A nanobody against GrpE, one side chain after another

The nanobody covers a patch of the GrpE protein from Eubacteriales made of several strands, a short stretch of helix and a long loop. Aliphatic and aromatic side chains lie there among threonines and acidic residues. Every structure and binding verdict below comes from computation, not from experiment.

Target sequence: MDIRGIWKIKELRMPTPEGEKVFTPDNIPDKEEFDDIARMMQCTTEFAEDGVLNTLLFVPEEMREQAKAQGAVIRDDGYAVVDSTKWKEENGKFYYDTKTEGEVFGEKIDPFAEISVTTDGYLVYGYGTILLERA

Starting binder: DVQLVESGGGLVQAGGSLGLSCAASGTVNNVIKVGWYRQAPGKQREMVATSDSHGNLNYADSAKGRFTISRDNAKNTVYLQMNSLKPEDTAVYYCNYEIKITPRLSLDYWGQGTQVTVSS

Predicted structure:
Amino acid sequence: MDIRGIWKIKELRMPTPEGEKVFTPDNIPDKEEFDDIARMMQCTTEFAEDGVLNTLLFVPEEMREQAKAQGAVIRDDGYAVVDSTKWKEENGKFYYDTKTEGEVFGEKIDPFAEISVTTDGYLVYGYGTILLERA
Amino acid sequence: DVQLVESGGGLVQAGGSLGLSCAASGTVNNVIKVGWYRQAPGKQREMVATSDSHGNLNYADSAKGRFTISRDNAKNTVYLQMNSLKPEDTAVYYCNYEIKITPRLSLDYWGQGTQVTVSS
């Protein structure tokens, strides 16, 4: 299966001590404690050529000059690249680089996490926390 | 899916010892912090012991010198050895993994908890 292209978040399942909280594009959280989740829910994920994985955010035209002044790189289509990392295919499995560094109890952390594909053609990302569908 | 399962809790007399275990399911590579937290009735969950991705061990003042966190990476299992237990250690103990799921987002994963009761 070719996972290249643009994907959007269908669901984000946030773990909590009391269970999972499920967010979708229709119920993006508006509380300050969920600001990072809300920002991620507004982004798209691009599996590009040469093992490049981009996180994209649309910047409304009226905001672009201010965003550029703050260091944003905005594409001609109005999308800013919020983050860029790596993805790869190895032995029929897909992986992405979380950019995790360091070690735990003397064992070096492997920063690559697995991406799986559901029978319905969704991507399972972030160890099941994020479900992606084609944009 | 990440699932954490604690075990080893129970009833113990003051001065005794217990070892807690937390097994994590699945292949989880990017764990940046592992730890044990506890929550007594009517109190907020508090840190007991953690190990971060820089090799730092942190213990609550109440646990220092008595509790030891460790991990068996081959079994994907985190342990808490508790010695010289006191009645105030009575709580539900929770295993915690902090996992960096994207370059920009880390989330805390929790087990269901195991009860530790220390009688006087």
């Amino acid at each position: 299966m070719d996972i290249r292209g643009i994907w959007k978040i269908k669901e984000l399942r946030m773990p909590t001590p009391e269970g999972e909280k499920v967010f979708t594009p229709d119920n993006i959280p508006d509380k300050e404690e969920f600001d990072d989740i809300a920002r991620m829910m507004q982004c798209t994920t691009e599996f590009a050529e040469d093992g490049v994985l981009n996180t994209l955010l649309f910047v409304p035209e009226e905001m672009r000059e201010q965003a550029k002044a703050q260091g944003a790189v905005i594409r001609d289509d109005g999308y800013a690249v919020v983050d860029s990392t790596k993805w790869k295919e190895e032995n029929g499995k897909f992986y992405y680089d979380t950019k995790t560094e360091g070690e735990v109890f003397g064992e070096k952390i492997d920063p690559f996490a697995e991406i799986s594909v559901t029978t319905d053609g969704y991507l399972v990302y972030g160890y099941g926390t994020i479900l992606l569908e084609r944009a | 899916d990440v699932q954490l399962v604690e075990s080893g809790g129970g009833l113990v007399q003051a001065g005794g010892s217990l070892g807690l275990s937390c097994a994590a399911s699945g292949t989880v590579n990017n764990v940046i912090k592992v730890g044990w937290y506890r929550q007594a009735p009517g109190k907020q969950r508090e840190m007991v012991a953690t190990s971060d991705s820089h090799g730092n061990l942190n213990y609550a003042d109440s646990a220092k010198g008595r509790f030891t966190i460790s991990r068996d990476n081959a079994k994907n299992t985190v342990y808490l050895q508790m010695n010289s237990l006191k009645p105030e250690d009575t709580a539900v103990y929770y295993c915690n993994y902090e996992i960096k799921i994207t370059p920009r987002l880390s989330l805390d994963y929790w087990g269901q908890g195991t009860q530790v009761t220390v009688s006087s």

Numbering runs sequentially along each chain and follows no antibody scheme. CDR1, CDR2 and CDR3 are the binder's variable loops. Each trial is made on the best design so far, called the baseline.

Trial 1 is I101V, in CDR3, and is predicted to leave binding about where it starts. Either residue makes a backbone hydrogen bond to target Tyr96 and rests against target Gly126. The shorter valine touches target Tyr127 instead of Thr129, and binder Tyr109 loses its hydrogen bond to that threonine. These shifts seem to balance, and Ile101 stays.

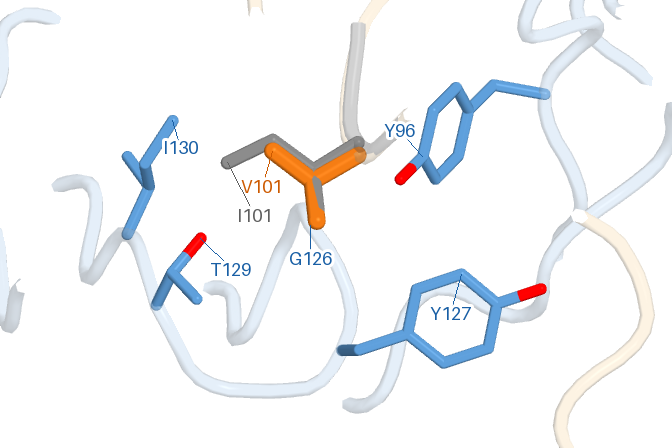
I101V, with the old side chain gray, the new one orange, and target residues including Tyr96, Gly126 and Thr129 blue. These views use one predicted model apiece and draw its polar contacts as dashes; the text follows the consensus of the predictions, so the two can differ.

Trial 2 examines N30W, in CDR1, and predicted binding is greatly diminished. The asparagine hydrogen bonds to target Thr98 and Tyr127 and lies against Thr100. The variant cannot be placed reliably on the target, so we can only infer that tryptophan is a poor fit for this polar site.

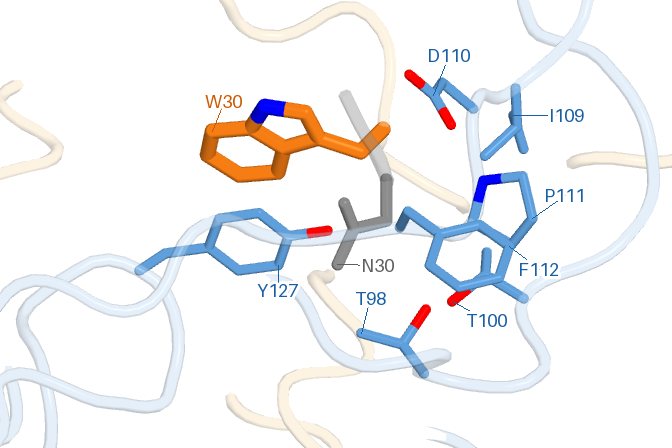
N30W near target Thr98, Thr100 and Tyr127.

For trial 3, N29P in CDR1, the binding outlook is likely positive. Binder Asn29 touches target Asp110 and hydrogen bonds with Phe112 and Tyr127, whereas proline simply leans on Tyr127. A few contacts elsewhere go, but binder Asn30 gains a hydrogen bond to target Thr100, binder Ser53 gains one to the backbone of target Glu101, and binder Val31 meets target Val104. Proline restricts the backbone and may hold its neighbours in a useful shape. N29P enters the baseline.

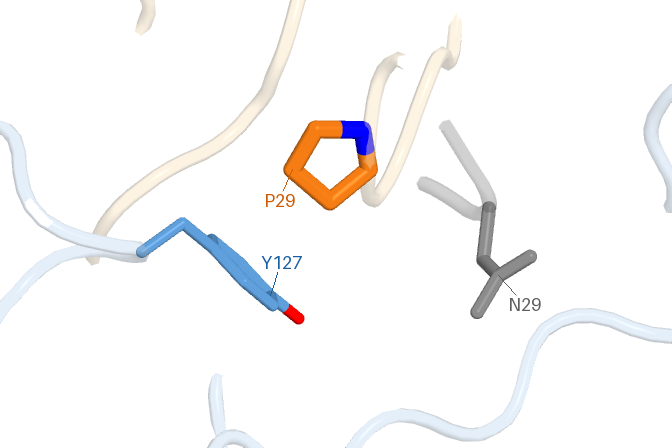
N29P beside target Tyr127, with the old binder laid onto the new pose.

In trial 4, expected affinity after N30D is sharply reduced. Binder Asn30 now hydrogen bonds to target Thr98 and Thr100, and with aspartate no dependable arrangement of the complex emerges. The two side chains are almost the same size, so bulk cannot be the only issue here. Trading the amide's hydrogen bond donor for a negative charge is the likely cost.

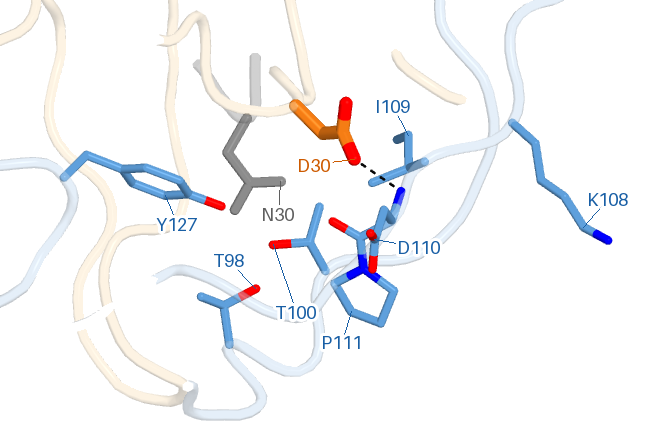
N30D with target Thr98, Thr100, Asp110 and Tyr127.

Set against the baseline, the V31L variant of trial 5 ranks lower for predicted binding. In CDR1, valine sits against target Val104, while leucine only grazes Val104 and Ile109. Binder Asn30 swaps its hydrogen bond to target Thr100 for one to the Pro111 backbone, and binder Ser53 lets go of target Glu101 and Gly102. The longer side chain appears to disturb how the loops meet.

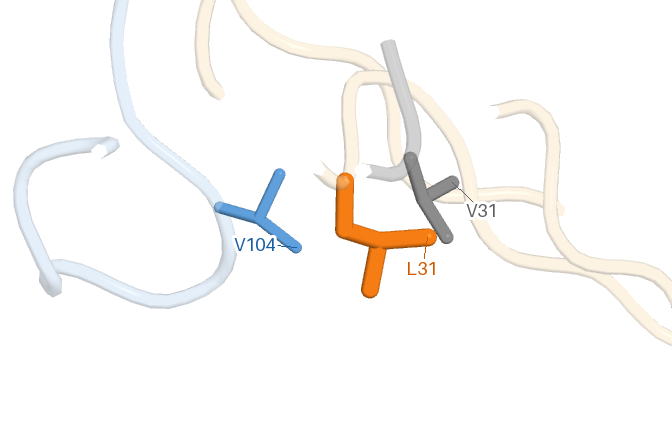
V31L next to target Val104.

Trial 6, L105K in CDR3, is predicted to leave the binder essentially unchanged in affinity. Leucine lies along the target helix at Asp36, Ile37 and Met40. Lysine keeps the Met40 contact and forms a salt bridge with Asp36, but gives up Ile37. The charge pair may merely repay the lost hydrophobic packing, although contacts also shift elsewhere. The baseline keeps Leu105.

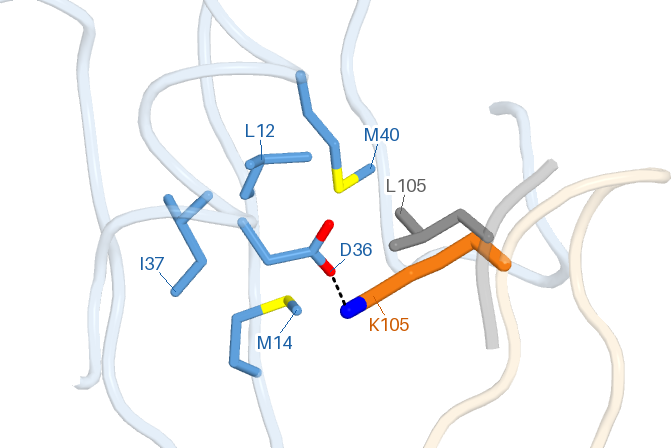
L105K with target Asp36, Ile37 and Met40.

Trial 7 examines I101L, and modelled binding is diminished. The backbone hydrogen bond to target Tyr96 and the contact with Gly126 survive. However, leucine exchanges target Tyr127 and Ile130 for Thr129, which binder Leu107 no longer touches. Since valine is tolerated in the starting design, this position may prefer the branch close to the backbone that valine and isoleucine share.

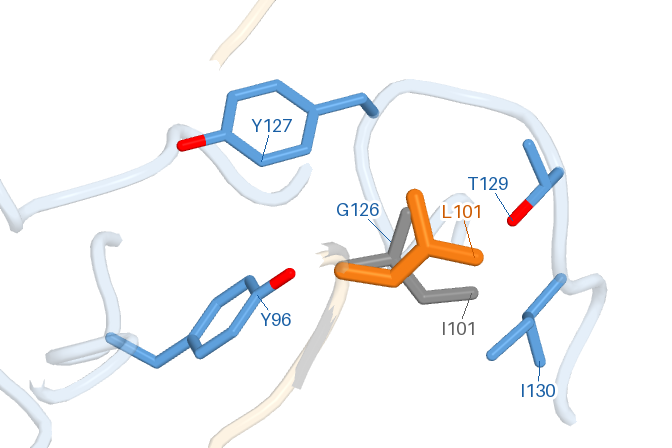
I101L among target Tyr96, Gly126, Tyr127, Thr129 and Ile130.

For trial 8, K100N in CDR3, the computed binding outlook is strongly negative. Lysine lies across target Thr100 and hydrogen bonds to the backbone of target Lys99. Asparagine hydrogen bonds to Thr100 instead, while binder Asn30 loses its own bond to that threonine and binder Ser53 loses contacts too. The shorter residue probably lacks the reach, and may compete for a partner already in use.

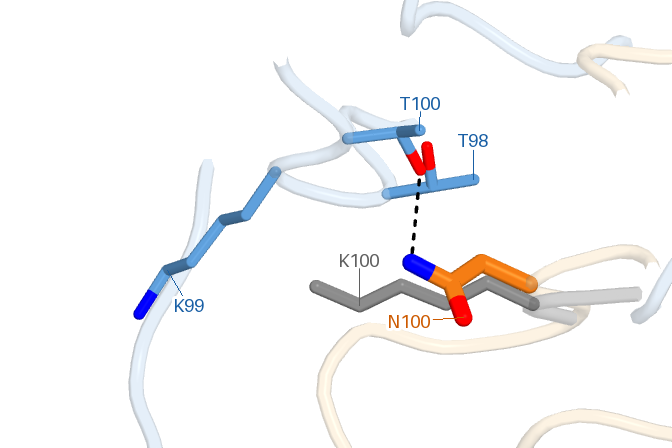
K100N beside target Thr98, Lys99 and Thr100.

Trial 9 combines N30H with S53V in CDR2, and predicted affinity is much reduced. Histidine leaves the asparagine's site at target Thr98, Thr100 and Tyr127 for Ile109 and Asp110. Valine touches target Gly102 and Glu103, but serine's hydrogen bonds to the Glu101 and Glu103 backbones are gone. Both positions give up their original polar partners, so neither can be blamed alone.

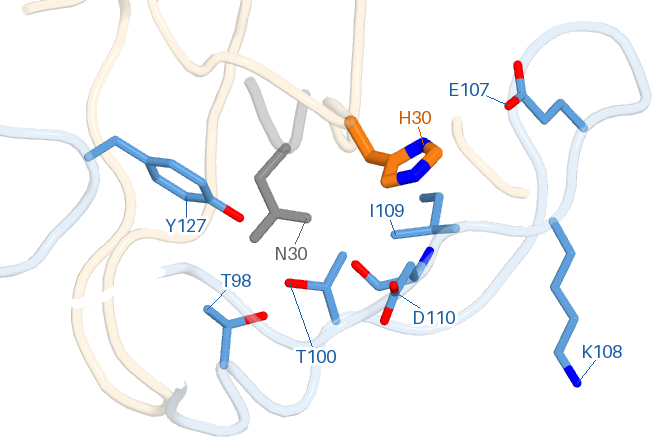
N30H with target Thr98, Thr100, Ile109 and Asp110.

Compared with the baseline, the trial 10 variant, carrying P103L and Y109G in CDR3, ranks far lower for computed binding. Binder Pro103 nestles against target Thr85, Thr98 and Lys99, and binder Tyr109 covers target Pro15. The variant yields no trustworthy placement from which to read new contacts. Removing a proline and adding a glycine could loosen the loop, but their effects cannot be separated.

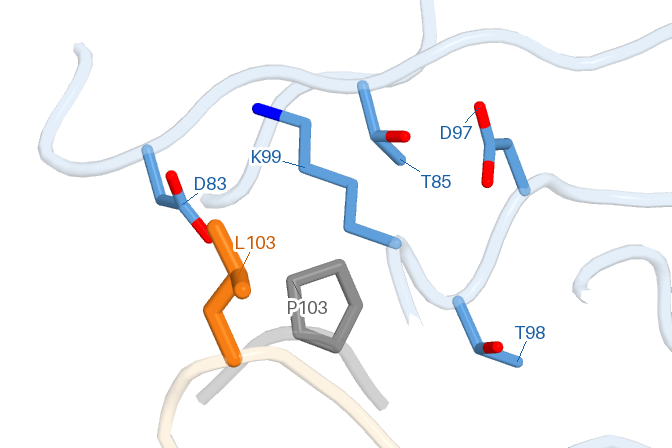
P103L near target Asp83, Thr85, Thr98 and Lys99.

Trial 11 pairs N30M with P103T and is predicted to leave a far poorer binder. Both original residues contact target Thr98, and how their replacements would sit is uncertain. Methionine lacks the amide's hydrogen bonding and threonine lacks proline's ring, so either or both could be responsible.

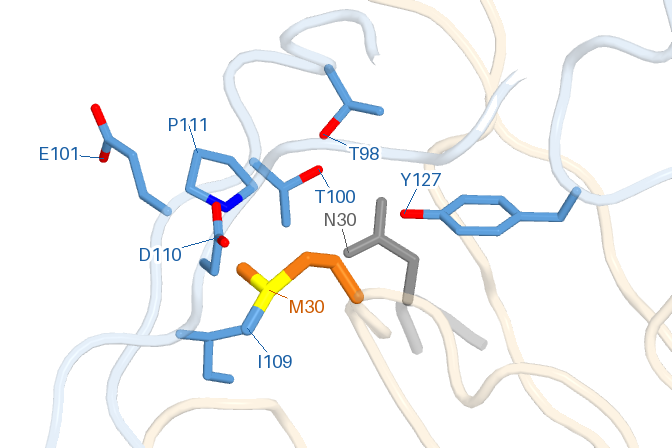
N30M near target Thr98, Thr100 and Tyr127.

Trial 12 examines R104L, in CDR3, and predicted binding is enhanced. Arginine rests on the target strand residues Val82 and Asp83 without forming a salt bridge to the aspartate. Leucine keeps the Asp83 contact and reaches target Thr55. The site seems to use mainly the hydrocarbon part of the side chain, which leucine supplies with less flexibility and no charge to shield from water. R104L joins N29P in the baseline.

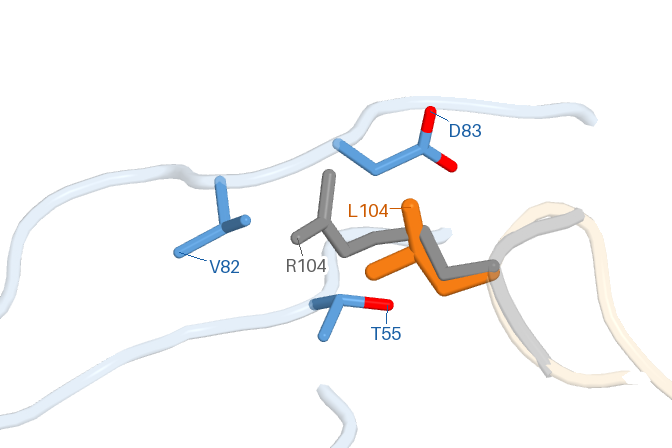
R104L with target Thr55, Val82 and Asp83.

For trial 13, P103E, the modelled binding outlook is very unfavorable. Glutamate retains proline's contact with target Lys99 but loses Thr85 and Thr98 and comes up against Asp83. Binder Leu105 also parts from target Met40. Repulsion between like charges and a less constrained loop are plausible causes. Unlike the paired substitutions, this one isolates a cost of replacing binder Pro103.

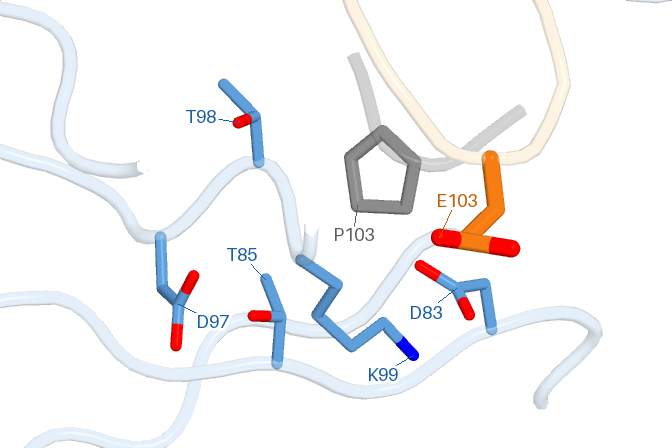
P103E among target Asp83, Thr85, Thr98 and Lys99.

In trial 14, expected affinity after V31K is greatly reduced. In this baseline the valine only brushes target Val104 and Ile109, and lysine scarcely reaches Val104, so direct contacts explain little. As with V31L, binder Asn30 loses its hydrogen bond to target Thr100, and binder Ser53 separates from target Glu101 and Gly102. A longer side chain here seems to unsettle other parts of the interface, whether it is charged or not.

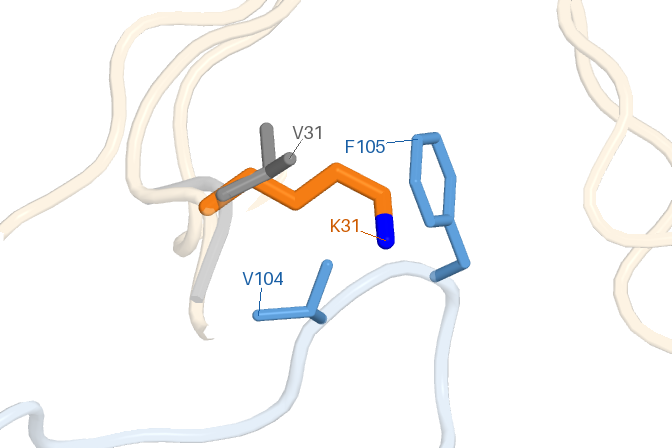
V31K beside target Val104 and Phe105.

Set against the baseline, the trial 15 variant, with I32V in CDR1 and G55D in CDR2, ranks higher for predicted binding. Binder Ile32 skims target Thr100 and Ile109, and valine is just as lightly engaged with Thr100, Gly102 and Val104. Binder position 55 has no lasting contact before or after. The notable changes are nearby: binder Val31 gains a backbone-to-backbone hydrogen bond with target Val104 and meets Phe105, and the backbone of binder Asn30 bonds to target Glu103. In exchange, hydrogen bonds from binder Asn30 to target Thr98 and from binder Ser53 to target Glu101 and Glu103 disappear. The loops appear to settle together differently, though neither substitution can be credited alone. Both enter the baseline.

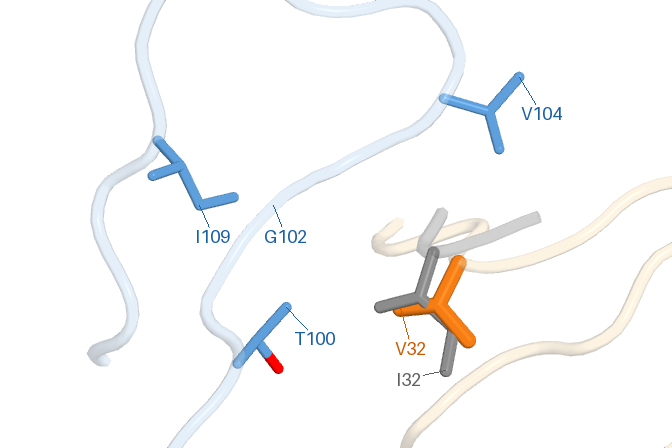
I32V with target Thr100, Gly102, Val104 and Ile109.

Trial 16, L104R, restores the original arginine and is predicted to leave a poorer binder. Both residues touch target Thr55, Val82 and Asp83, so the contacts do not explain the difference. The result does agree with trial 12, now in a different background, and binder Leu104 stays.

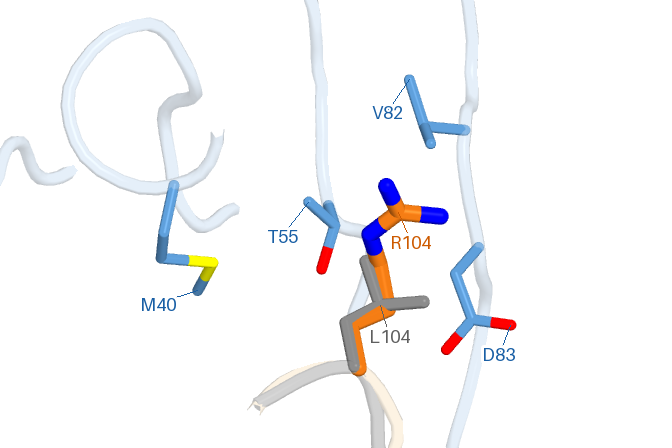
L104R with target Met40, Thr55, Val82 and Asp83.

The best design overall is that of trial 15, carrying N29P, I32V, G55D and R104L. Its predicted binding is far better than that of the starting nanobody, and its interface is modelled with confidence.

Final binder: DVQLVESGGGLVQAGGSLGLSCAASGTVPNVVKVGWYRQAPGKQREMVATSDSHDNLNYADSAKGRFTISRDNAKNTVYLQMNSLKPEDTAVYYCNYEIKITPLLSLDYWGQGTQVTVSS

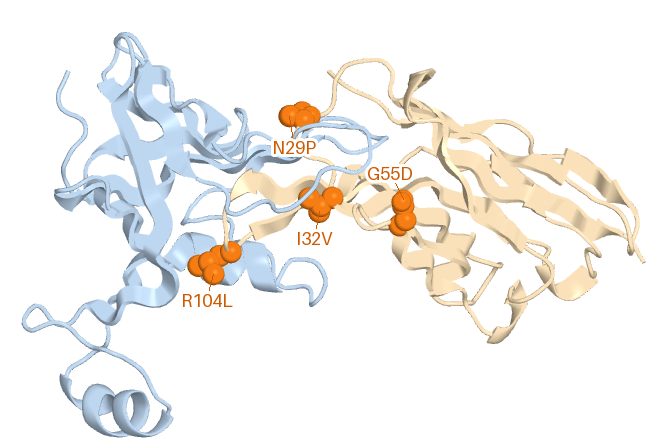
The whole final complex, with the target pale blue, the binder pale orange and the side chains that differ from the start as orange spheres.

What does this target want from a binder? In CDR1, the predictions favor compact residues: Pro29 against target Tyr127, the neutral amide of Asn30 hydrogen bonded to target Thr100 and Tyr127, and Val31 paired with the backbone of target Val104. Next door, target Phe105 is surrounded by binder Val31, Val34, Asn73, Asn76, Val78 and Tyr97, so the framework shares in the interface. Binder Val32 and Asp55 are supported only as a pair.

In CDR3, the predictions favor a long Lys100 reaching the backbone of target Lys99, a beta-branched residue at 101 beside target Gly126, a rigid Pro103 against target Thr85 and Thr98, and leucine over arginine at 104. Binder position 105, facing the helix, accepts leucine or lysine. They argue against a bulky or acidic residue at binder position 30, a longer one at 31, asparagine at 100, leucine at 101 and an acid at 103.